The target is a bacterial CENP-V/GFA domain-containing protein.

Target sequence: MKGECFCTDIKFRITRPTLWCAHCHCSMCQRSHGAGVVTWVGCVEESVVIDDEKSRLEWFRSSEEAERGFCSNCGSSMFFRSGQWPSELHIARAMIAGNLDREPAGHAYYETHVEWMELNDQLPGRQ

Starting minibinder sequence: GREELEEMLEMIREEKEEYTRQIKRVRSKIRAGGLSEEEEEELLDELWFLHMGHHMMRMMEDEVKQMLAELA

Computed backbone of the complex, before any changes:
Amino acid sequence: MKGECFCTDIKFRITRPTLWCAHCHCSMCQRSHGAGVVTWVGCVEESVVIDDEKSRLEWFRSSEEAERGFCSNCGSSMFFRSGQWPSELHIARAMIAGNLDREPAGHAYYETHVEWMELNDQLPGRQ
Amino acid sequence: GREELEEMLEMIREEKEEYTRQIKRVRSKIRAGGLSEEEEEELLDELWFLHMGHHMMRMMEDEVKQMLAELA
Repeated sequence: MKGECFCTDIKFRITRPTLWCAHCHCSMCQRSHGAGVVTWVGCVEESVVIDDEKSRLEWFRSSEEAERGFCSNCGSSMFFRSGQWPSELHIARAMIAGNLDREPAGHAYYETHVEWMELNDQLPGRQ
Repeated sequence: GREELEEMLEMIREEKEEYTRQIKRVRSKIRAGGLSEEEEEELLDELWFLHMGHHMMRMMEDEVKQMLAELA
């Protein structure tokens, strides 16, 4: 499984099965991505090989224990990591090309979901 | 009932902490280096299984917390 940012300067490979996949409705994901929801994929950090020869990957400290990785050339919001999920690297699903080894399993932080977008799946975590 | 759920929650948290300790142990071996390719691949496989175990404990913890909240 592999992916890249919009300008392709940052590339990555996922070398082991993913841990989980979920839809995040939290307000920080909404604001950092300019989106109503962000689908995340949880990975073991050491299983993700990042190729960034042009040093485009930068990290924004969005809270005391959390950082958001983005491409400084094209602005793609790609990665998240936090002390709450030690040793995990979370990858925005939209940055991964092609098929993933799992489907989204549920919703997180639904209390801040946007009212202008409706999701009609039967996944848990919406109430 | 409530007492059983609270006991389950404590057991889940203890197991989650053990996974965290083992994750740290394996990561230290990988970062120290000096491994053959086969040894590194085996440790990466072990690390993945430990992370899956930790994730399962986190999910179970969240479910038990929700059950306790519904009893209130």

All structures and binding outcomes here come from computation, not measurement.

## Candidate 1: R31S

Arg31, in the binder's first helix, forms a salt bridge with target Glu46. Given R31S, the model expects essentially unaltered binding, and the parent sequence stays. Serine makes no lasting contact, so this bridge appears dispensable, perhaps because binder Arg27 also pairs with Glu46.

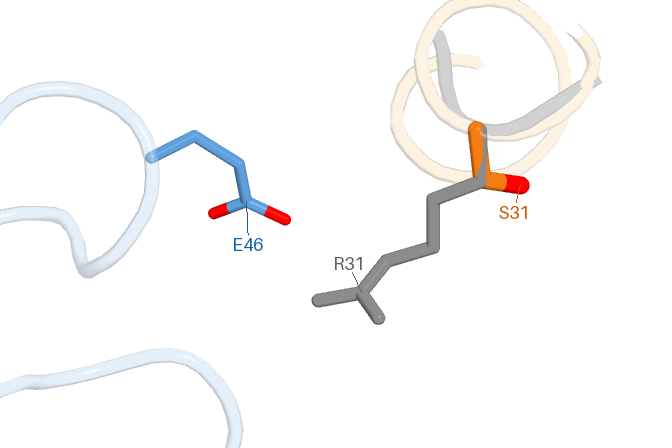
R31S beside target Glu46, with the old side chain in gray, the new one in orange and the target in blue. Dashes in these pictures mark polar contacts in a single prediction; the text follows the consensus of the predictions, so the two can differ.

## Candidate 2: D45N

Asp45, in the binder's second helix, forms a salt bridge with Arg16 in a target loop. The model says D45N weakens the interface, and the change is dropped.

Asparagine still hydrogen-bonds to Arg16 but carries no charge. Binder Trp48 and His54 gain contacts with target Leu19 and Pro86, respectively, while binder Glu41 loses its backbone hydrogen bond to Arg16 and binder Leu44 leaves target Glu46. A neutral amide seems a poor substitute for the ion pair.

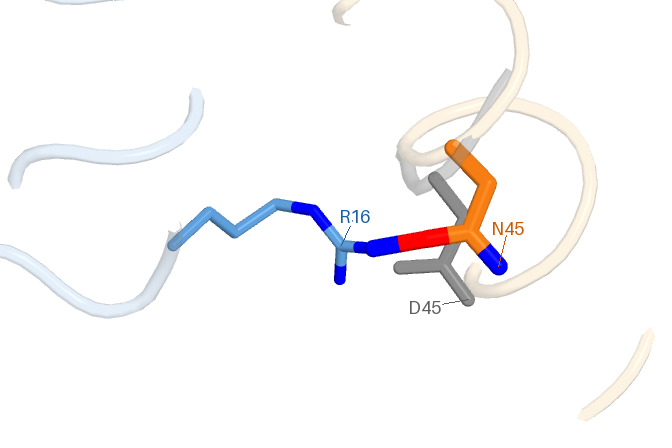
D45N beside target Arg16.

## Candidate 3: R27E

Arg27, in the binder's first helix, forms salt bridges with target Glu45 and Glu46, lies against Glu46 and Ser87, and hydrogen-bonds to Ser87. With R27E, the candidate likely ranks below the parent sequence and is set aside. The model cannot place it reliably on the target, plausibly because the new carboxylate would face two others.

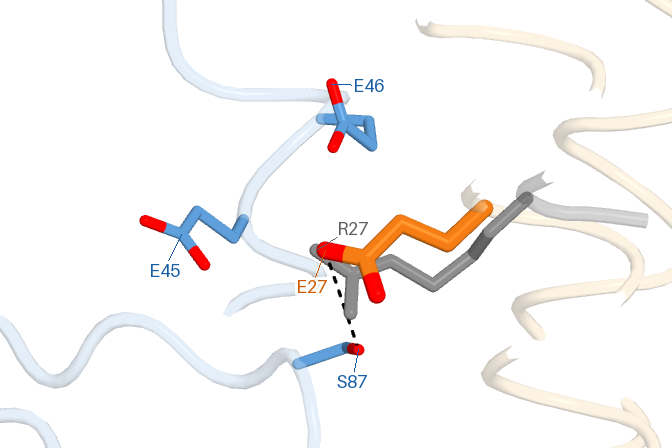
R27E with target Glu45, Glu46 and Ser87.

## Candidate 4: R58Y

Arg58, in the binder's second helix, hydrogen-bonds to the backbone of target Gln84 and rests against Trp85. Given R58Y, the model expects diminished binding, so arginine stays. No dependable bound arrangement emerges. A rigid aromatic ring may be unable to reproduce arginine's combination of flexible reach and hydrogen bonding.

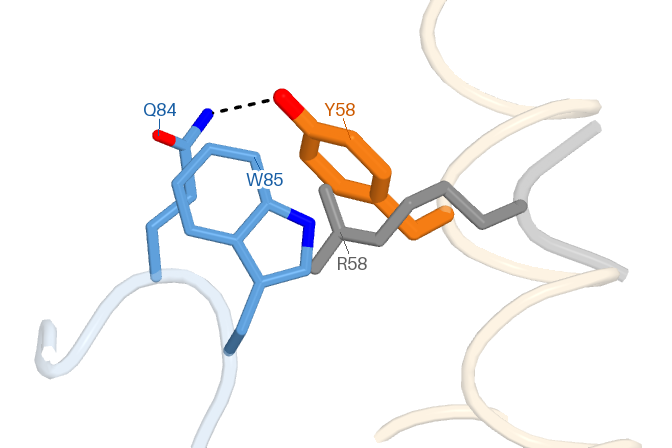
R58Y with target Gln84 and Trp85.

## Candidate 5: E41D

Glu41, in the binder's second helix, holds target Arg16 through a salt bridge and a backbone hydrogen bond. The model says E41D leaves the interface intact, and the parent sequence is retained. Aspartate makes both interactions, which suggests that an acid here can be one methylene shorter and still reach its partner.

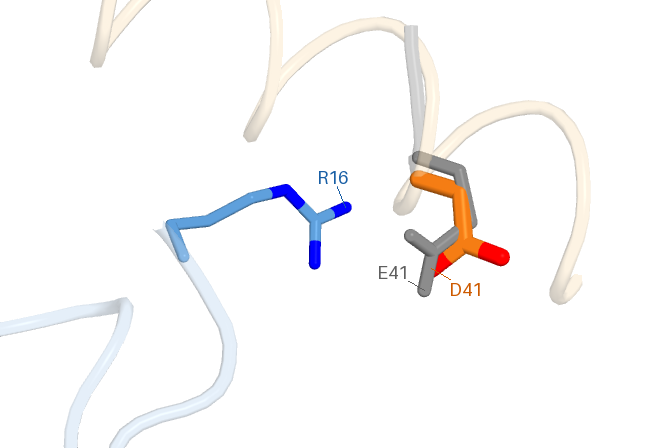
E41D beside target Arg16.

## Candidate 6: E40K

Glu40, in the binder's second helix, has no persistent contact with the target. With E40K, the candidate likely ranks above the parent sequence, and it becomes the new parent. Lysine makes no persistent contact either, so direct interactions do not explain the gain. Reversing the charge might ease repulsion within this acidic stretch of the binder, but that is conjecture.

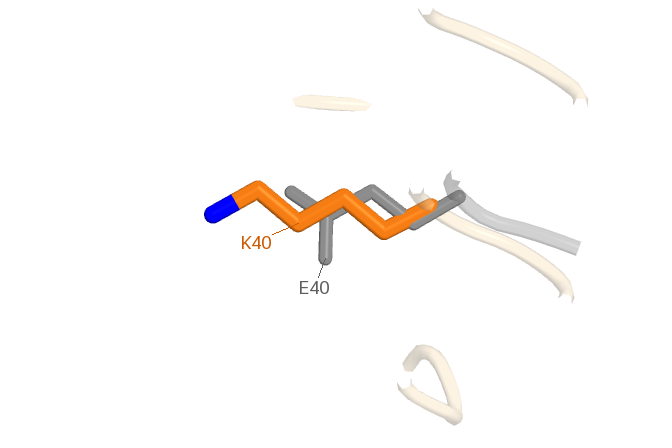
E40K, with no target residue near enough to be drawn.

## Candidate 7: E17A

Glu17, in the binder's first helix, does not engage the target steadily. Given E17A, the model expects about the same binding, and the change is not carried forward. Alanine also stays clear of the target and suits a helix, so there is probably little to lose or gain.

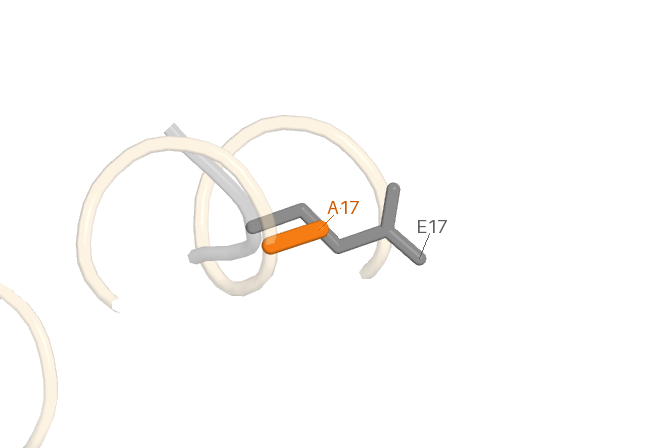
E17A, with no target residue in drawing range.

## Candidate 8: D45Y

This change replaces binder Asp45, the salt-bridge partner of target Arg16. The model says D45Y greatly weakens the interface, and aspartate is kept. The candidate's position on the target becomes uncertain. Tyrosine removes the charge, as asparagine does, and its bulk may account for the heavier penalty.

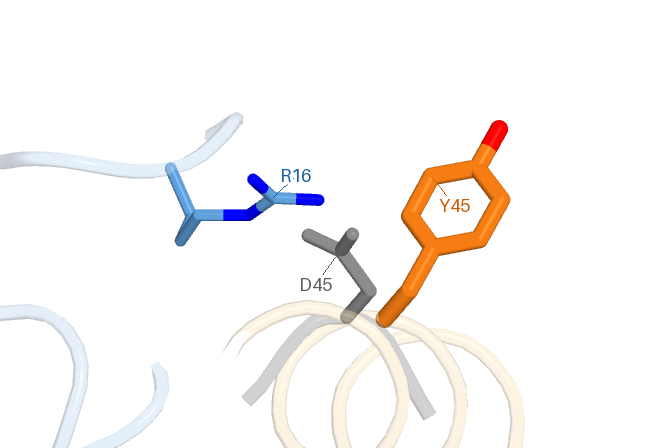
D45Y beside target Arg16.

## Candidate 9: R27K

R27K replaces the binder arginine that engages target Glu45, Glu46 and Ser87. The candidate likely ranks below the parent sequence as a binder and is not adopted.

Lysine keeps both salt bridges, the packing and the hydrogen bond to Ser87, so the contacts alone do not account for the loss. Arginine's broad guanidinium group may serve several partners better than a single ammonium group can. Read alongside R27E, the result suggests that positive charge helps but is not the whole requirement.

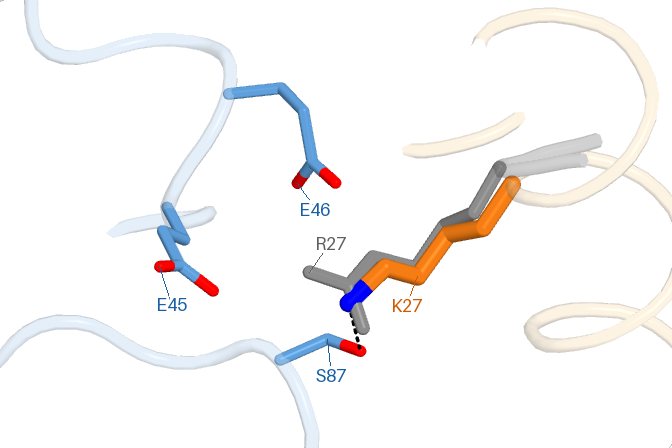
R27K with target Glu45, Glu46 and Ser87.

## Candidate 10: L47F

Leu47, in the binder's second helix, sits against target Val44 and Glu46. Given L47F, the model expects sharply diminished binding, and the parent sequence stands. It finds no convincing placement for the candidate. Both side chains are hydrophobic, so the likely difficulty is the size and flat shape of the ring.

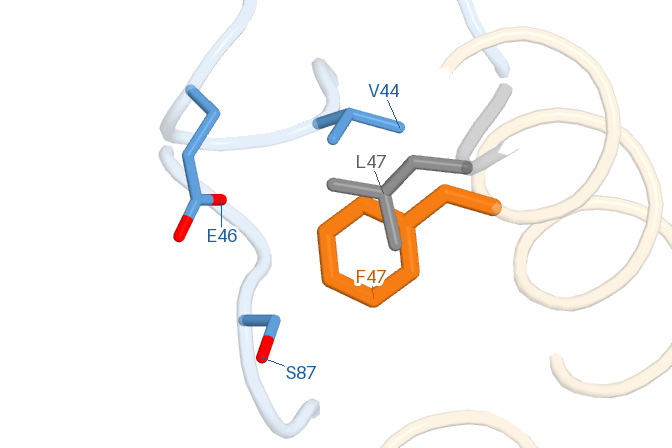
L47F with target Val44, Glu46 and Ser87.

## Candidate 11: D45Q

Here glutamine replaces binder Asp45, which pairs with target Arg16. The model says D45Q weakens the interface severely, and the change is discarded. The bound arrangement is left unresolved. All three replacements at this position lack the negative charge, and the two larger ones fare worst, pointing to a need for both charge and compactness.

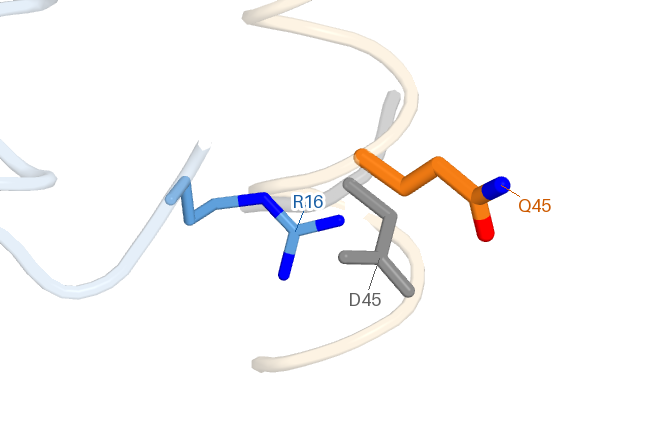
D45Q beside target Arg16.

## Candidate 12: R58L

R58L replaces the binder arginine that reaches the backbone of target Gln84 and lies along Trp85. With leucine there, the candidate likely ranks below the parent sequence, which remains unchanged. Leucine holds no steady contact with the target. Since tyrosine also falls short, a hydrophobic surface alone seems insufficient, and this loop probably favors a long hydrogen-bond donor.

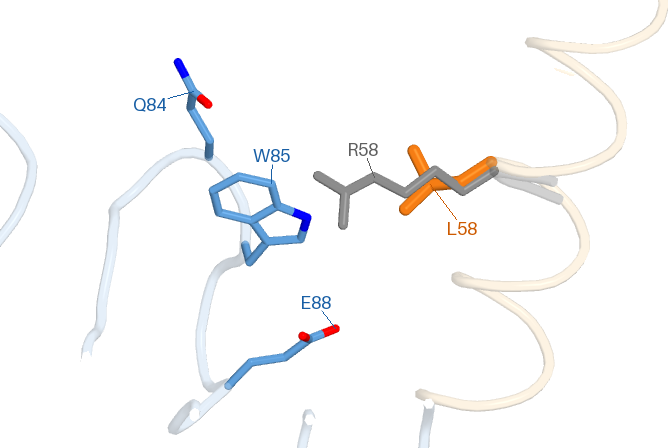
R58L with target Gln84, Trp85 and Glu88.

## Candidate 13: H51T

His51, in the binder's second helix, touches target Leu19, Val44 and Ser87. Given H51T, the model expects greatly improved binding, and the candidate becomes the parent sequence, carrying E40K with it.

Threonine keeps all three contacts, adds one with target Glu88 and hydrogen-bonds to Ser87. Elsewhere, binder Ile23 meets target Pro86, and binder Trp48 gains contacts with target Leu19 and Val44. Threonine's methyl and hydroxyl groups suit a site that is partly hydrophobic and partly polar, and its smaller size may let neighboring side chains settle closer to the target.

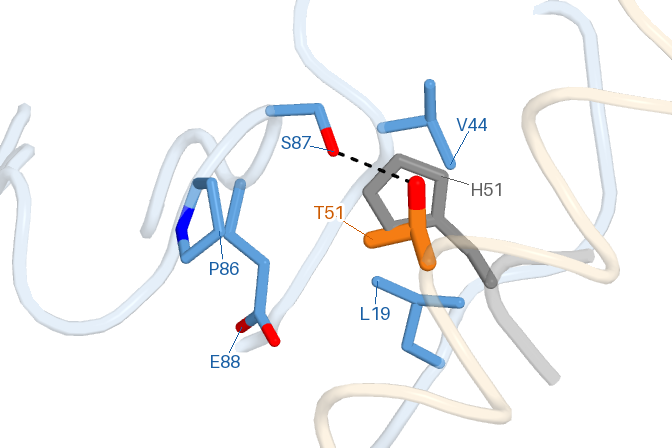
H51T with target Leu19, Val44, Pro86, Ser87 and Glu88.

## Candidate 14: H55I

In the current parent sequence, His55 of the binder's second helix leans on target Trp20 and hydrogen-bonds to Glu88. The model says H55I markedly weakens the interface, so histidine stays. No trustworthy complex is obtained. Isoleucine offers neither a ring to set against tryptophan nor a polar group for glutamate, and either loss could contribute.

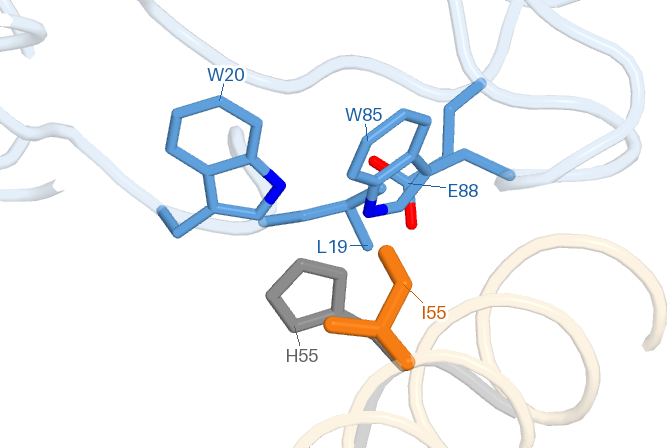
H55I, overlaid on the parent's pose, with target Leu19, Trp20, Trp85 and Glu88.

## Candidate 15: D62S

Asp62, late in the binder's second helix, makes no sustained contact with the target. With D62S, the candidate likely ranks alongside the parent sequence, and the parent is kept. Serine is equally uninvolved, so the charge at this position appears to matter little.

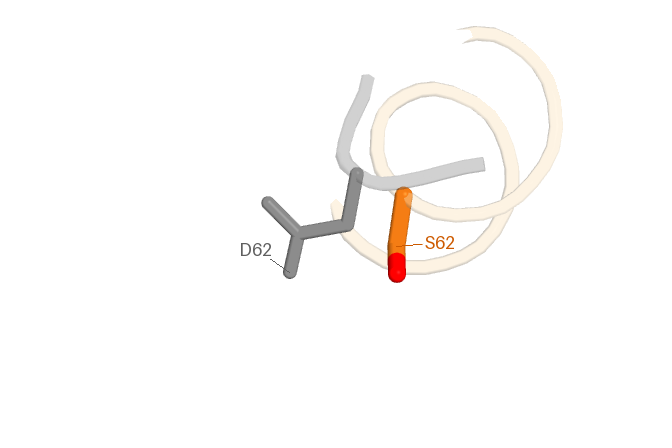
D62S, with no target residue close enough to show.

## Candidate 16: E10A

Glu10, early in the binder's first helix, has no regular partner on the target. Given E10A, the model expects little difference in binding, and the change is left out. Alanine gains no contact, consistent with a position outside the interface.

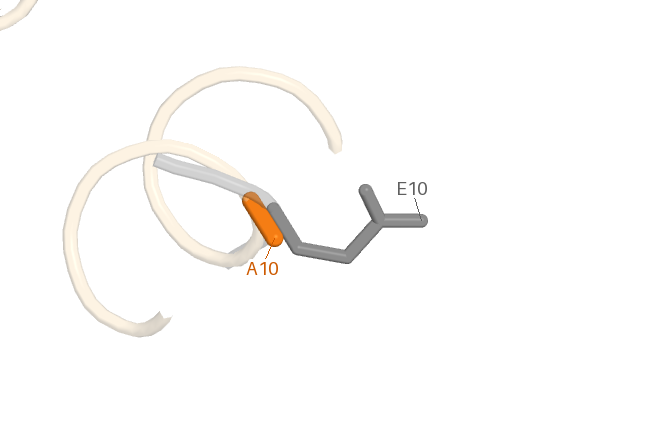
E10A, with no target residue near enough to appear.

## Candidate 17: L47F

L47F is now made in the parent sequence containing Thr51, where binder Leu47 still touches target Val44 and Glu46. The model says the change greatly weakens the interface, and leucine is retained.

Phenylalanine keeps both contacts and also reaches target Ser87, but its neighbors rearrange. Binder Ile23 shifts from target Pro86 to Ser87, and binder Trp48 picks up target Arg16. Binder Arg27 gains a hydrogen bond to the Pro86 backbone while losing its packing against Glu46 and Ser87. The ring probably crowds a site that leucine already fills, and the new contacts do not compensate.

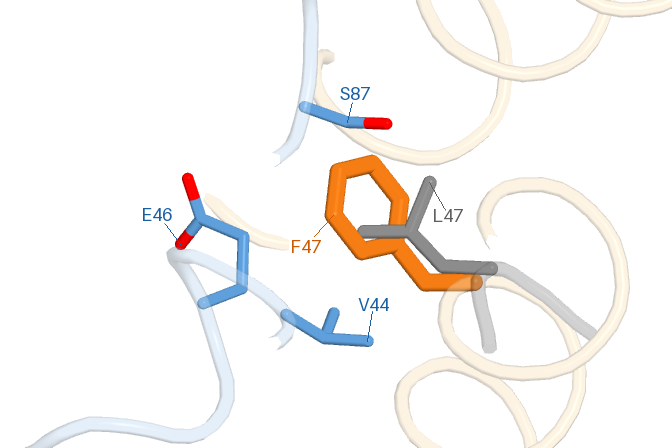
L47F in the Thr51 background, with target Val44, Glu46 and Ser87.

## What the predictions favor

The best design is candidate 13, carrying E40K/H51T. It is predicted to bind far better than the starting sequence, through a confidently modelled interface.

Final sequence: GREELEEMLEMIREEKEEYTRQIKRVRSKIRAGGLSEEEKEELLDELWFLTMGHHMMRMMEDEVKQMLAELA

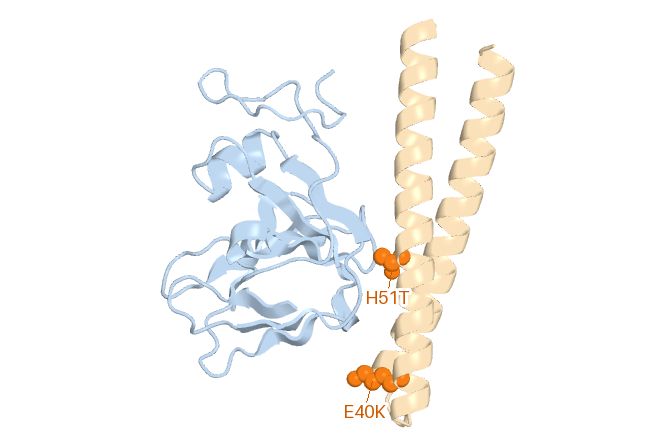
The final complex, with the target in pale blue, the binder in pale orange and the side chains that differ from the start as orange spheres.

The predictions favor a closely fitted center on the binder's second helix: leucine at 47 against target Val44 and Glu46, and small, polar threonine at 51 among target Leu19, Val44, Ser87 and Glu88. Binder Ile23, Leu44, Trp48, Met52 and His54 add further packing, though none is tested by substitution.

Around this center, they favor complementary charges and hydrogen bonds. Target Arg16 is best met by aspartate at binder position 45 and either acid at 41, and target Glu45 and Glu46 by arginine at 27. Histidine at 55 suits target Trp20 and Glu88, while arginine at 58 suits target Gln84 and Trp85. Lysine at 40 is preferred for reasons the contacts do not reveal, and binder positions 10, 17, 31 and 62 tolerate the smaller residues tried.

The changes the model disfavors are neutral or larger residues at 45, glutamate or even lysine at 27, phenylalanine at 47, isoleucine at 55, and tyrosine or leucine at 58.